User: The target is a SWIM-type domain-containing protein from Acidobacteriota.

Target sequence: MFILQSREQIQKAVERAKARHTLVRFVRFGEYLVRGAAGNFYTVKCEKRGSMKVVDCNCVAGTYGSECYHAASALSLHVGLAACRAH

Starting nanobody, numbered sequentially: EVQLVESGGGLVRAGGSLRLSCAASLRPYDLKYAEFGWFRQDPGKEREFVAAIDWSGSETSYPDSVKGRFTISKDNARNAVYLQMNNLKPEDTAVYYCAVDLGYYPYYRPNFYWGQGTQVTVSS

Structure prediction before any mutation:
Amino acid sequence: MFILQSREQIQKAVERAKARHTLVRFVRFGEYLVRGAAGNFYTVKCEKRGSMKVVDCNCVAGTYGSECYHAASALSLHVGLAACRAH
Amino acid sequence: EVQLVESGGGLVRAGGSLRLSCAASLRPYDLKYAEFGWFRQDPGKEREFVAAIDWSGSETSYPDSVKGRFTISKDNARNAVYLQMNNLKPEDTAVYYCAVDLGYYPYYRPNFYWGQGTQVTVSS
């Protein structure tokens, strides 16, 4: 899991997601399934913990706090959904 | 059957380099989609993450403690994974384990298989 610290991180995740046509399925707000190359689905959670925005993917890289394409793909969808809910 | 055999460990002076190798046999599994990692462990402590590489070989991850010094790579033709360790420090002394994560279908869960480990000792 990693902490979102800047708008630049979000913009990079959105651009990374646009460059990659990864299937993302909505489970509920803040929880997404991202299809990997083997066809299995990774779980990505986007949540607030106090003032921190946290992204957690259950893959190896995500488990150890590194950004992965699964998290980038889910975050791209999540920020769009979050904008809609604010209205 | 899943077999991972590490080699290339040994004793080296601080500032030195080592290259660890991991020979993988994953019959009947297709190695093309396997994800690999290197971990290390001191006696009595939890295993520490060192490096990971995705199925494509293009996405790698490292903790800050080794970033810039260690490089993971894979050779699909040889079914091998490597860890190049440069500028070694005494705190890098540990048993190093190769790991493969086969996952589960249709929903990913960790499914790790481990090698026997290879000792790396860095002297002052």

Advisor: All structures and effects described here come from a model's prediction of the interface, not from measurement.

User: What do Y33W, E59R and Y105S do to the nanobody?

Advisor: Tyr33 in CDR1 touches target Ala38, Glu59 in CDR2 forms a salt bridge with target Arg16, and Tyr105 in CDR3 lies against target Gly39 and Asn40. The variant is predicted to weaken binding and has no reliable pose. Arg59 may repel the arginine that glutamate attracts.

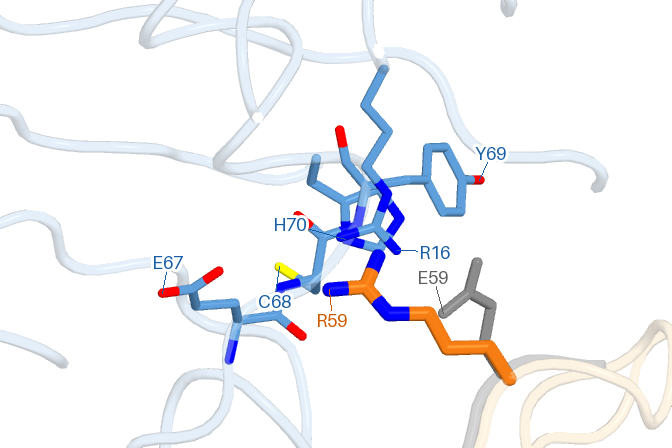
E59R overlaid on the parent pose near target Arg16 and Tyr69, with the old side chain gray, the new one orange and the target blue. These views use one predicted model apiece and draw its polar contacts as dashes; the discussion ignores those that don't recur across predictions.

User: How about K32R, S58G and Y104K?

Advisor: Lys32 and Ser58 make no lasting contact, while Tyr104's backbone hydrogen-bonds to target Asn40. The calculation disfavors this set and leaves its placement uncertain. The contacts don't explain why, since lysine could make the same backbone bond.

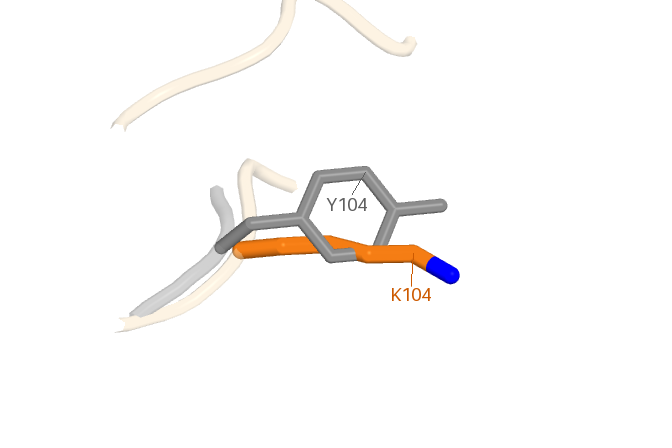
Y104K, with no target residue near enough to draw.

User: And A52V, Y104F and P106I?

Advisor: Besides Tyr104's bond, Ala52 grazes target Val60, and Pro106 pairs backbone to backbone with target Phe41. The variant is expected to be a weaker binder, with no dependable pose. Proline's ring restricts the backbone, so it may hold CDR3 in shape.

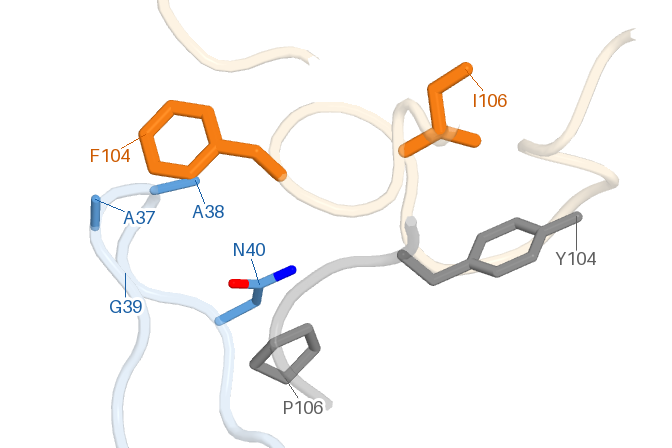
P106I and Y104F overlaid on the parent pose near target Gly39 and Asn40.

User: What if S61N accompanies P106L?

Advisor: Ser61 in CDR2 brushes target Ala61, and Pro106 has its backbone pairing. These mutations are computed to be unfavorable, and the pose is unresolved. Losing proline is again a possible cause.

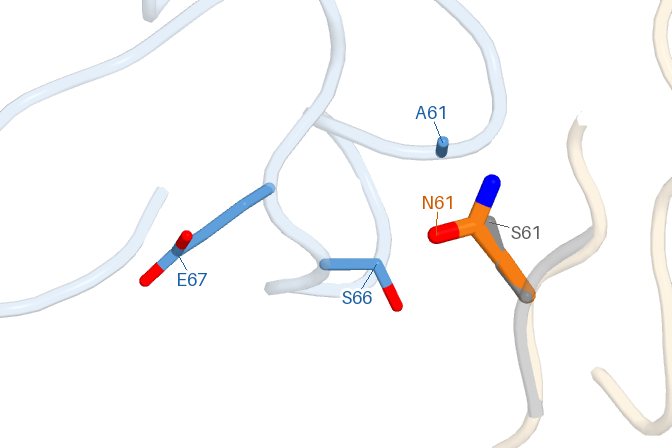
S61N overlaid on the parent pose near target Ala61, Ser66 and Glu67.

User: What about Y33N, Y107I and F112L?

Advisor: Tyr33 meets target Ala38; in CDR3, Tyr107 rests on target Leu33 and Phe41, and Phe112 on target Val60. The combination is expected to reduce affinity and yields no trustworthy complex. Smaller side chains may cover these nonpolar patches less well, though none is individually implicated.

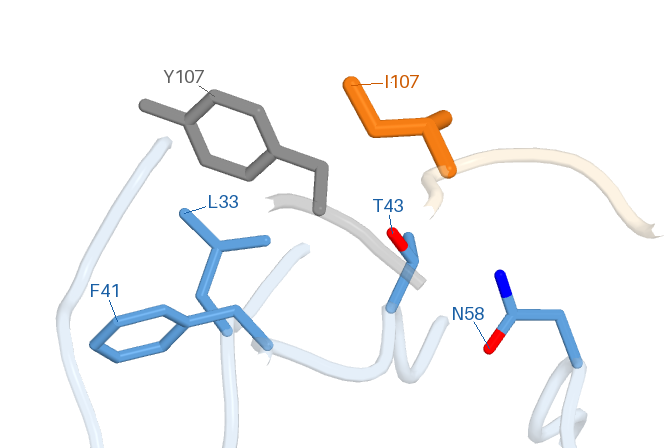
Y107I overlaid on the parent pose near target Leu33 and Phe41.

User: How do D101L and Y108G fare?

Advisor: Asp101 touches target Val60. Tyr108 lies against target Tyr42, Asn58 and Cys59, and its backbone bonds to target Phe41 and Asn58. Predicted binding weakens, without a settled pose. Glycine removes the ring and probably loosens the loop.

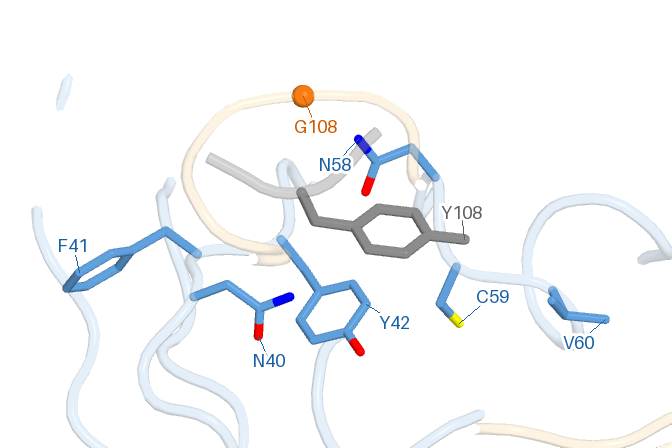
Y108G overlaid on the parent pose near target Tyr42, Asn58 and Cys59.

User: What follows from S61T, Y105F and Y107W?

Advisor: Ser61 skims target Ala61, Tyr105 meets target Gly39 and Asn40, and Tyr107 covers target Leu33 and Phe41. The calculation disfavors the variant and cannot place it reliably. The substitutions are conservative, and the contacts offer no clear explanation.

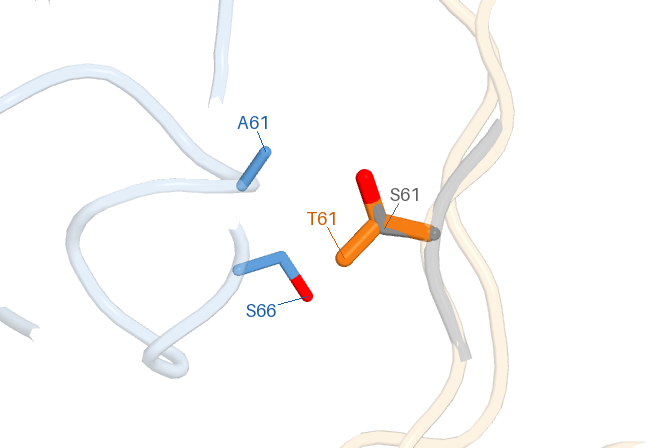
S61T overlaid on the parent pose near target Ala61 and Ser66.

User: What about K32R with D54E?

Advisor: Neither Lys32 in CDR1 nor Asp54 in CDR2 touches the target consistently. The pair is predicted to strengthen binding and becomes the parent sequence. Glu54 hydrogen-bonds to and lies against target Tyr69, while Arg32 grazes target Ala38. Elsewhere, the nanobody's Tyr33 gains target Asn40 and its Glu35 gains target Val60, but its Trp55 leaves target Ala37. Glutamate's extra methylene plausibly supplies the reach that aspartate lacks, although neither mutation is tested alone.

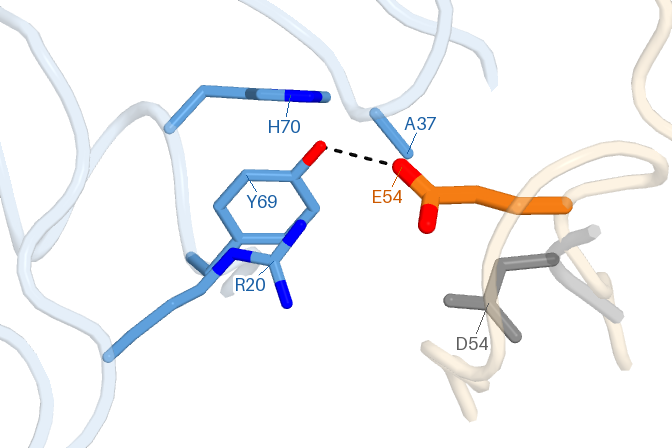
D54E near target Arg20, Ala37, Tyr69 and His70.

User: From there, what do E54V and Y108G do?

Advisor: Glu54 bonds to target Tyr69, while Tyr108 pairs with target Phe41's backbone and touches target Tyr42, Asn58 and Cys59. The variant is expected to be a much weaker binder, with no credible pose. Valine's side chain cannot hydrogen-bond, which may compound the loss of the ring.

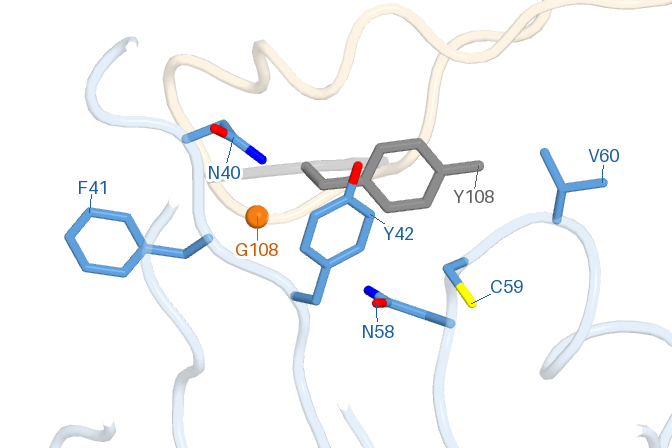
Y108G near target Phe41, Tyr42, Asn58 and Cys59.

User: And E54R with Y107D?

Advisor: These replace the partner of target Tyr69 and the ring against target Leu33 and Phe41. They are computed to be strongly unfavorable, leaving the pose uncertain. Arginine near target Arg20 and aspartate on a nonpolar patch are both likely mismatches.

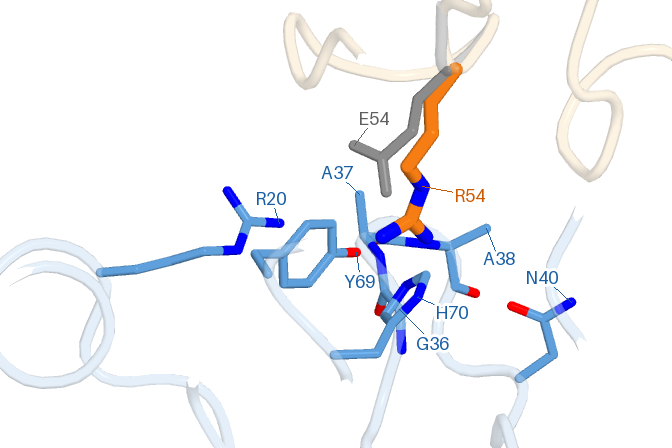
E54R overlaid on the parent pose near target Arg20, Tyr69 and His70.

User: How about E54S, P106V and F112I?

Advisor: The original residues contact target Tyr69, Phe41 and Val60, respectively. Predicted affinity falls sharply, and no reliable complex emerges. Serine may be too short to replace glutamate, and proline's constraint is also gone.

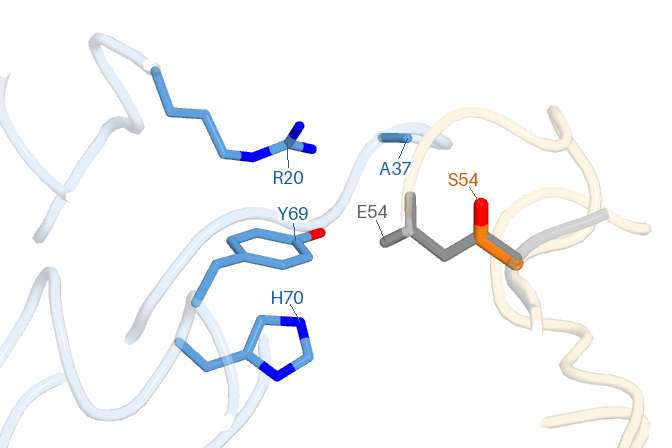
E54S overlaid on the parent pose near target Tyr69 and His70.

User: What if P106I, Y107L and F112I come together?

Advisor: Pro106 and Tyr107 meet the target strand carrying Phe41, Tyr107 also reaches target Leu33, and Phe112 touches target Val60. The calculation strongly disfavors this variant, whose placement is unclear. Nonpolar character alone seems insufficient here; shape probably matters too.

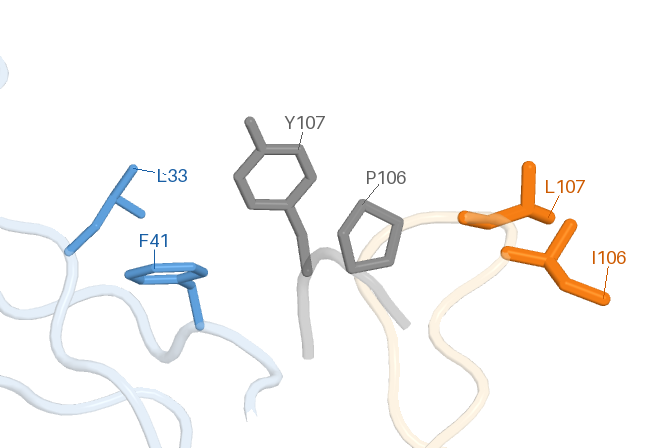
Y107L and P106I overlaid on the parent pose near target Leu33 and Phe41.

User: What about G57D, P106R and F112Y?

Advisor: Gly57 brushes target Ala37, Pro106 pairs with target Phe41, and Phe112 meets target Val60. The set is expected to reduce affinity greatly and has no dependable pose. Replacing glycine and proline could disturb both CDR2 and CDR3.

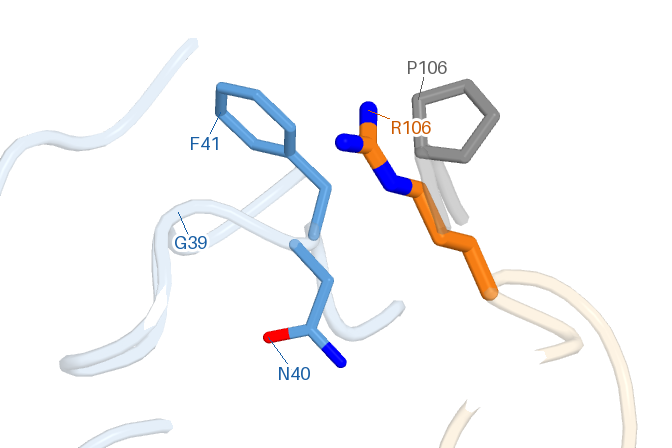
P106R overlaid on the parent pose near target Asn40 and Phe41.

User: How do R32N and Y104Q compare?

Advisor: Arg32 grazes target Ala38, and Tyr104's backbone bonds to target Asn40. The pair is predicted to weaken binding. Asn32 and Gln104 keep those same contacts, so the cause is not apparent.

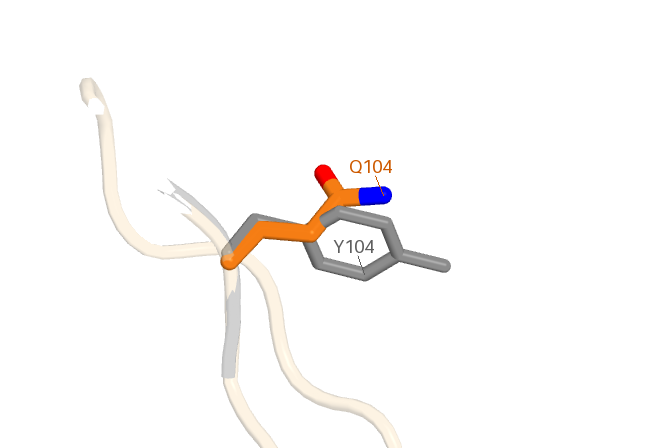
Y104Q, with no target residue within drawing range.

User: And G57S with Y105F?

Advisor: Gly57 skims target Ala37, and Tyr105 lies along target Gly39 and Asn40. The result is computed to be unfavorable, with an uncertain pose. Glycine's flexibility or tyrosine's hydroxyl may matter, but their effects cannot be separated.

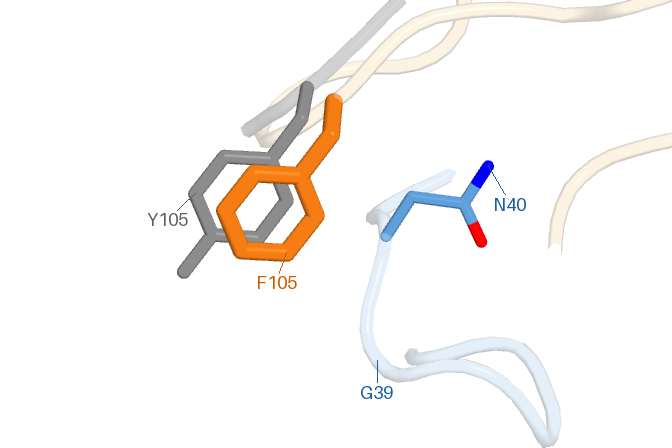
Y105F beside target Gly39 and Asn40.

User: What do E35T, S56A and Y104R do?

Advisor: Glu35 touches target Val60, Ser56 in CDR2 brushes target Ala38, and Tyr104 has its backbone bond to target Asn40. This variant is expected to enhance affinity greatly and becomes the parent sequence. Thr35 stays against target Val60, Ala56 settles onto target Ala38, and Arg104 keeps the bond. Removing a charge beside valine and a hydroxyl beside alanine plausibly suits these nonpolar spots, though the credit belongs to the set.

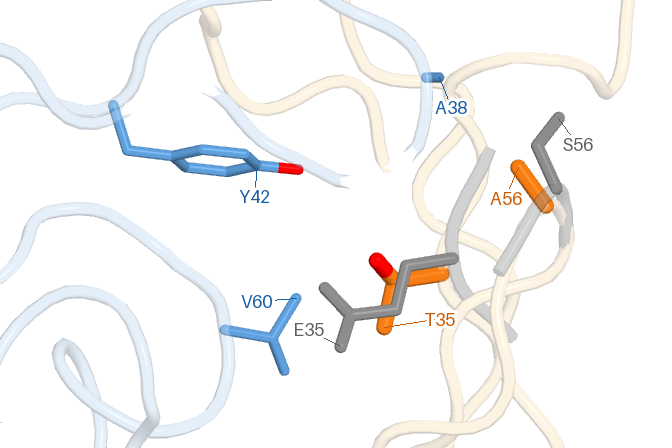
E35T and S56A near target Ala38, Tyr42 and Val60.

User: What happens with E54D and A56S?

Advisor: Glu54 bonds to target Tyr69, and Ala56 rests on target Ala38. Restoring the starting residues is predicted to weaken binding greatly, leaving no reliable pose. Aspartate keeps the charge, so lost reach, poorer nonpolar contact at position 56, or both may be responsible.

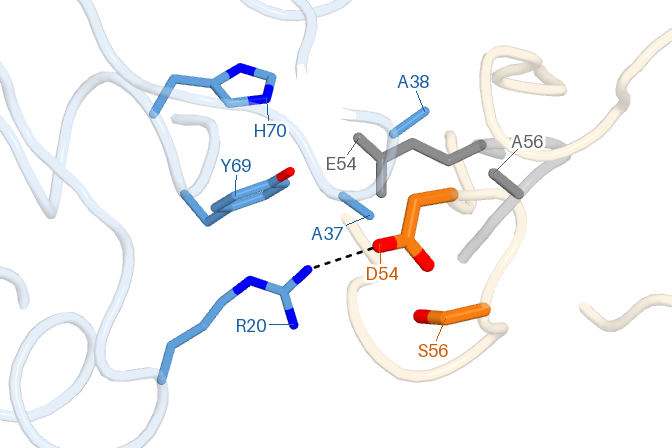
E54D and A56S near target Ala37, Ala38 and Tyr69.

User: How about L31I, G103N and F112L?

Advisor: Leu31 and Gly103 have no persistent contact, while Phe112 touches target Val60. The calculation favors this variant, making it the parent sequence. Ile31 stays clear, Asn103 grazes target Asn40, and Leu112 meets target Tyr64. The nanobody's framework Phe39 gains target Val60, and its Glu54 now touches target Ala37 and bonds to that residue's backbone. Repacking around this target helix may help, but F112L also appears in a disfavored variant, so its own effect is uncertain.

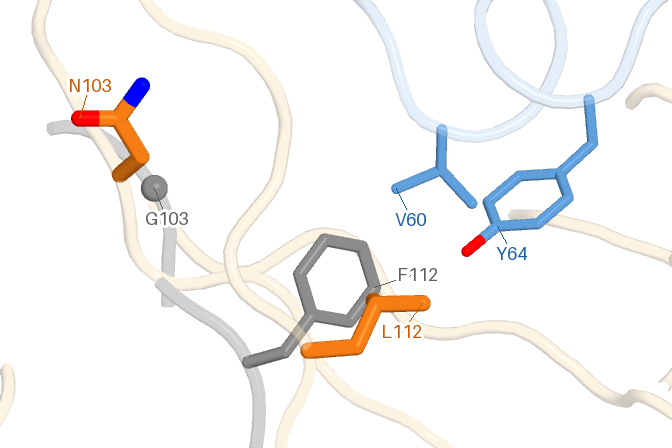
F112L and G103N, with target Val60 and Tyr64.

User: Which design is best overall?

Advisor: That one, which carries L31I, K32R, E35T, D54E, S56A, G103N, Y104R and F112L. It has a confidently modelled interface and is expected to be a much stronger binder than the start.

Its sequence: EVQLVESGGGLVRAGGSLRLSCAASLRPYDIRYATFGWFRQDPGKEREFVAAIEWAGSETSYPDSVKGRFTISKDNARNAVYLQMNNLKPEDTAVYYCAVDLNRYPYYRPNLYWGQGTQVTVSS

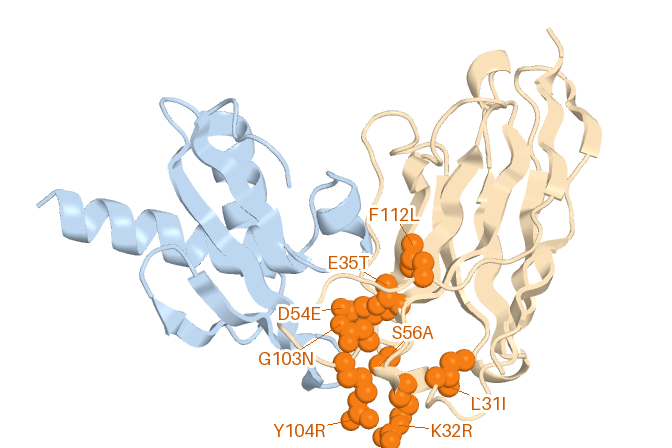
The final complex, with the target pale blue, the nanobody pale orange and the mutated side chains as orange spheres.

User: What does this target want from a binder?

Advisor: The predictions favor nonpolar cover for the target helix bearing Val60 and Tyr64, supplied by the nanobody's Phe39, Phe49, Pro110 and Leu112. Small, uncharged side chains suit its edges: Thr35 touches target Val60 and hydrogen-bonds to target Tyr42, while Ala56 fits against target Ala37 and Ala38.

In CDR2 they favor long acidic side chains. Glu54 hydrogen-bonds to target Tyr42, Tyr69, His70 and the Ala37 backbone, and Glu59 forms salt bridges with target Arg16 and Arg20. In CDR3, Pro106 pairs with target Thr43's backbone in the final model, Tyr107 lies against that threonine, Tyr108's backbone bonds to target Asn58, and Arg109 forms a salt bridge with target Asp56.

The predictions argue against shortening Glu54, putting positive charge at 54 or 59, or replacing Tyr105 through Tyr108. Every variant changes several residues, so these preferences remain inferences from combinations.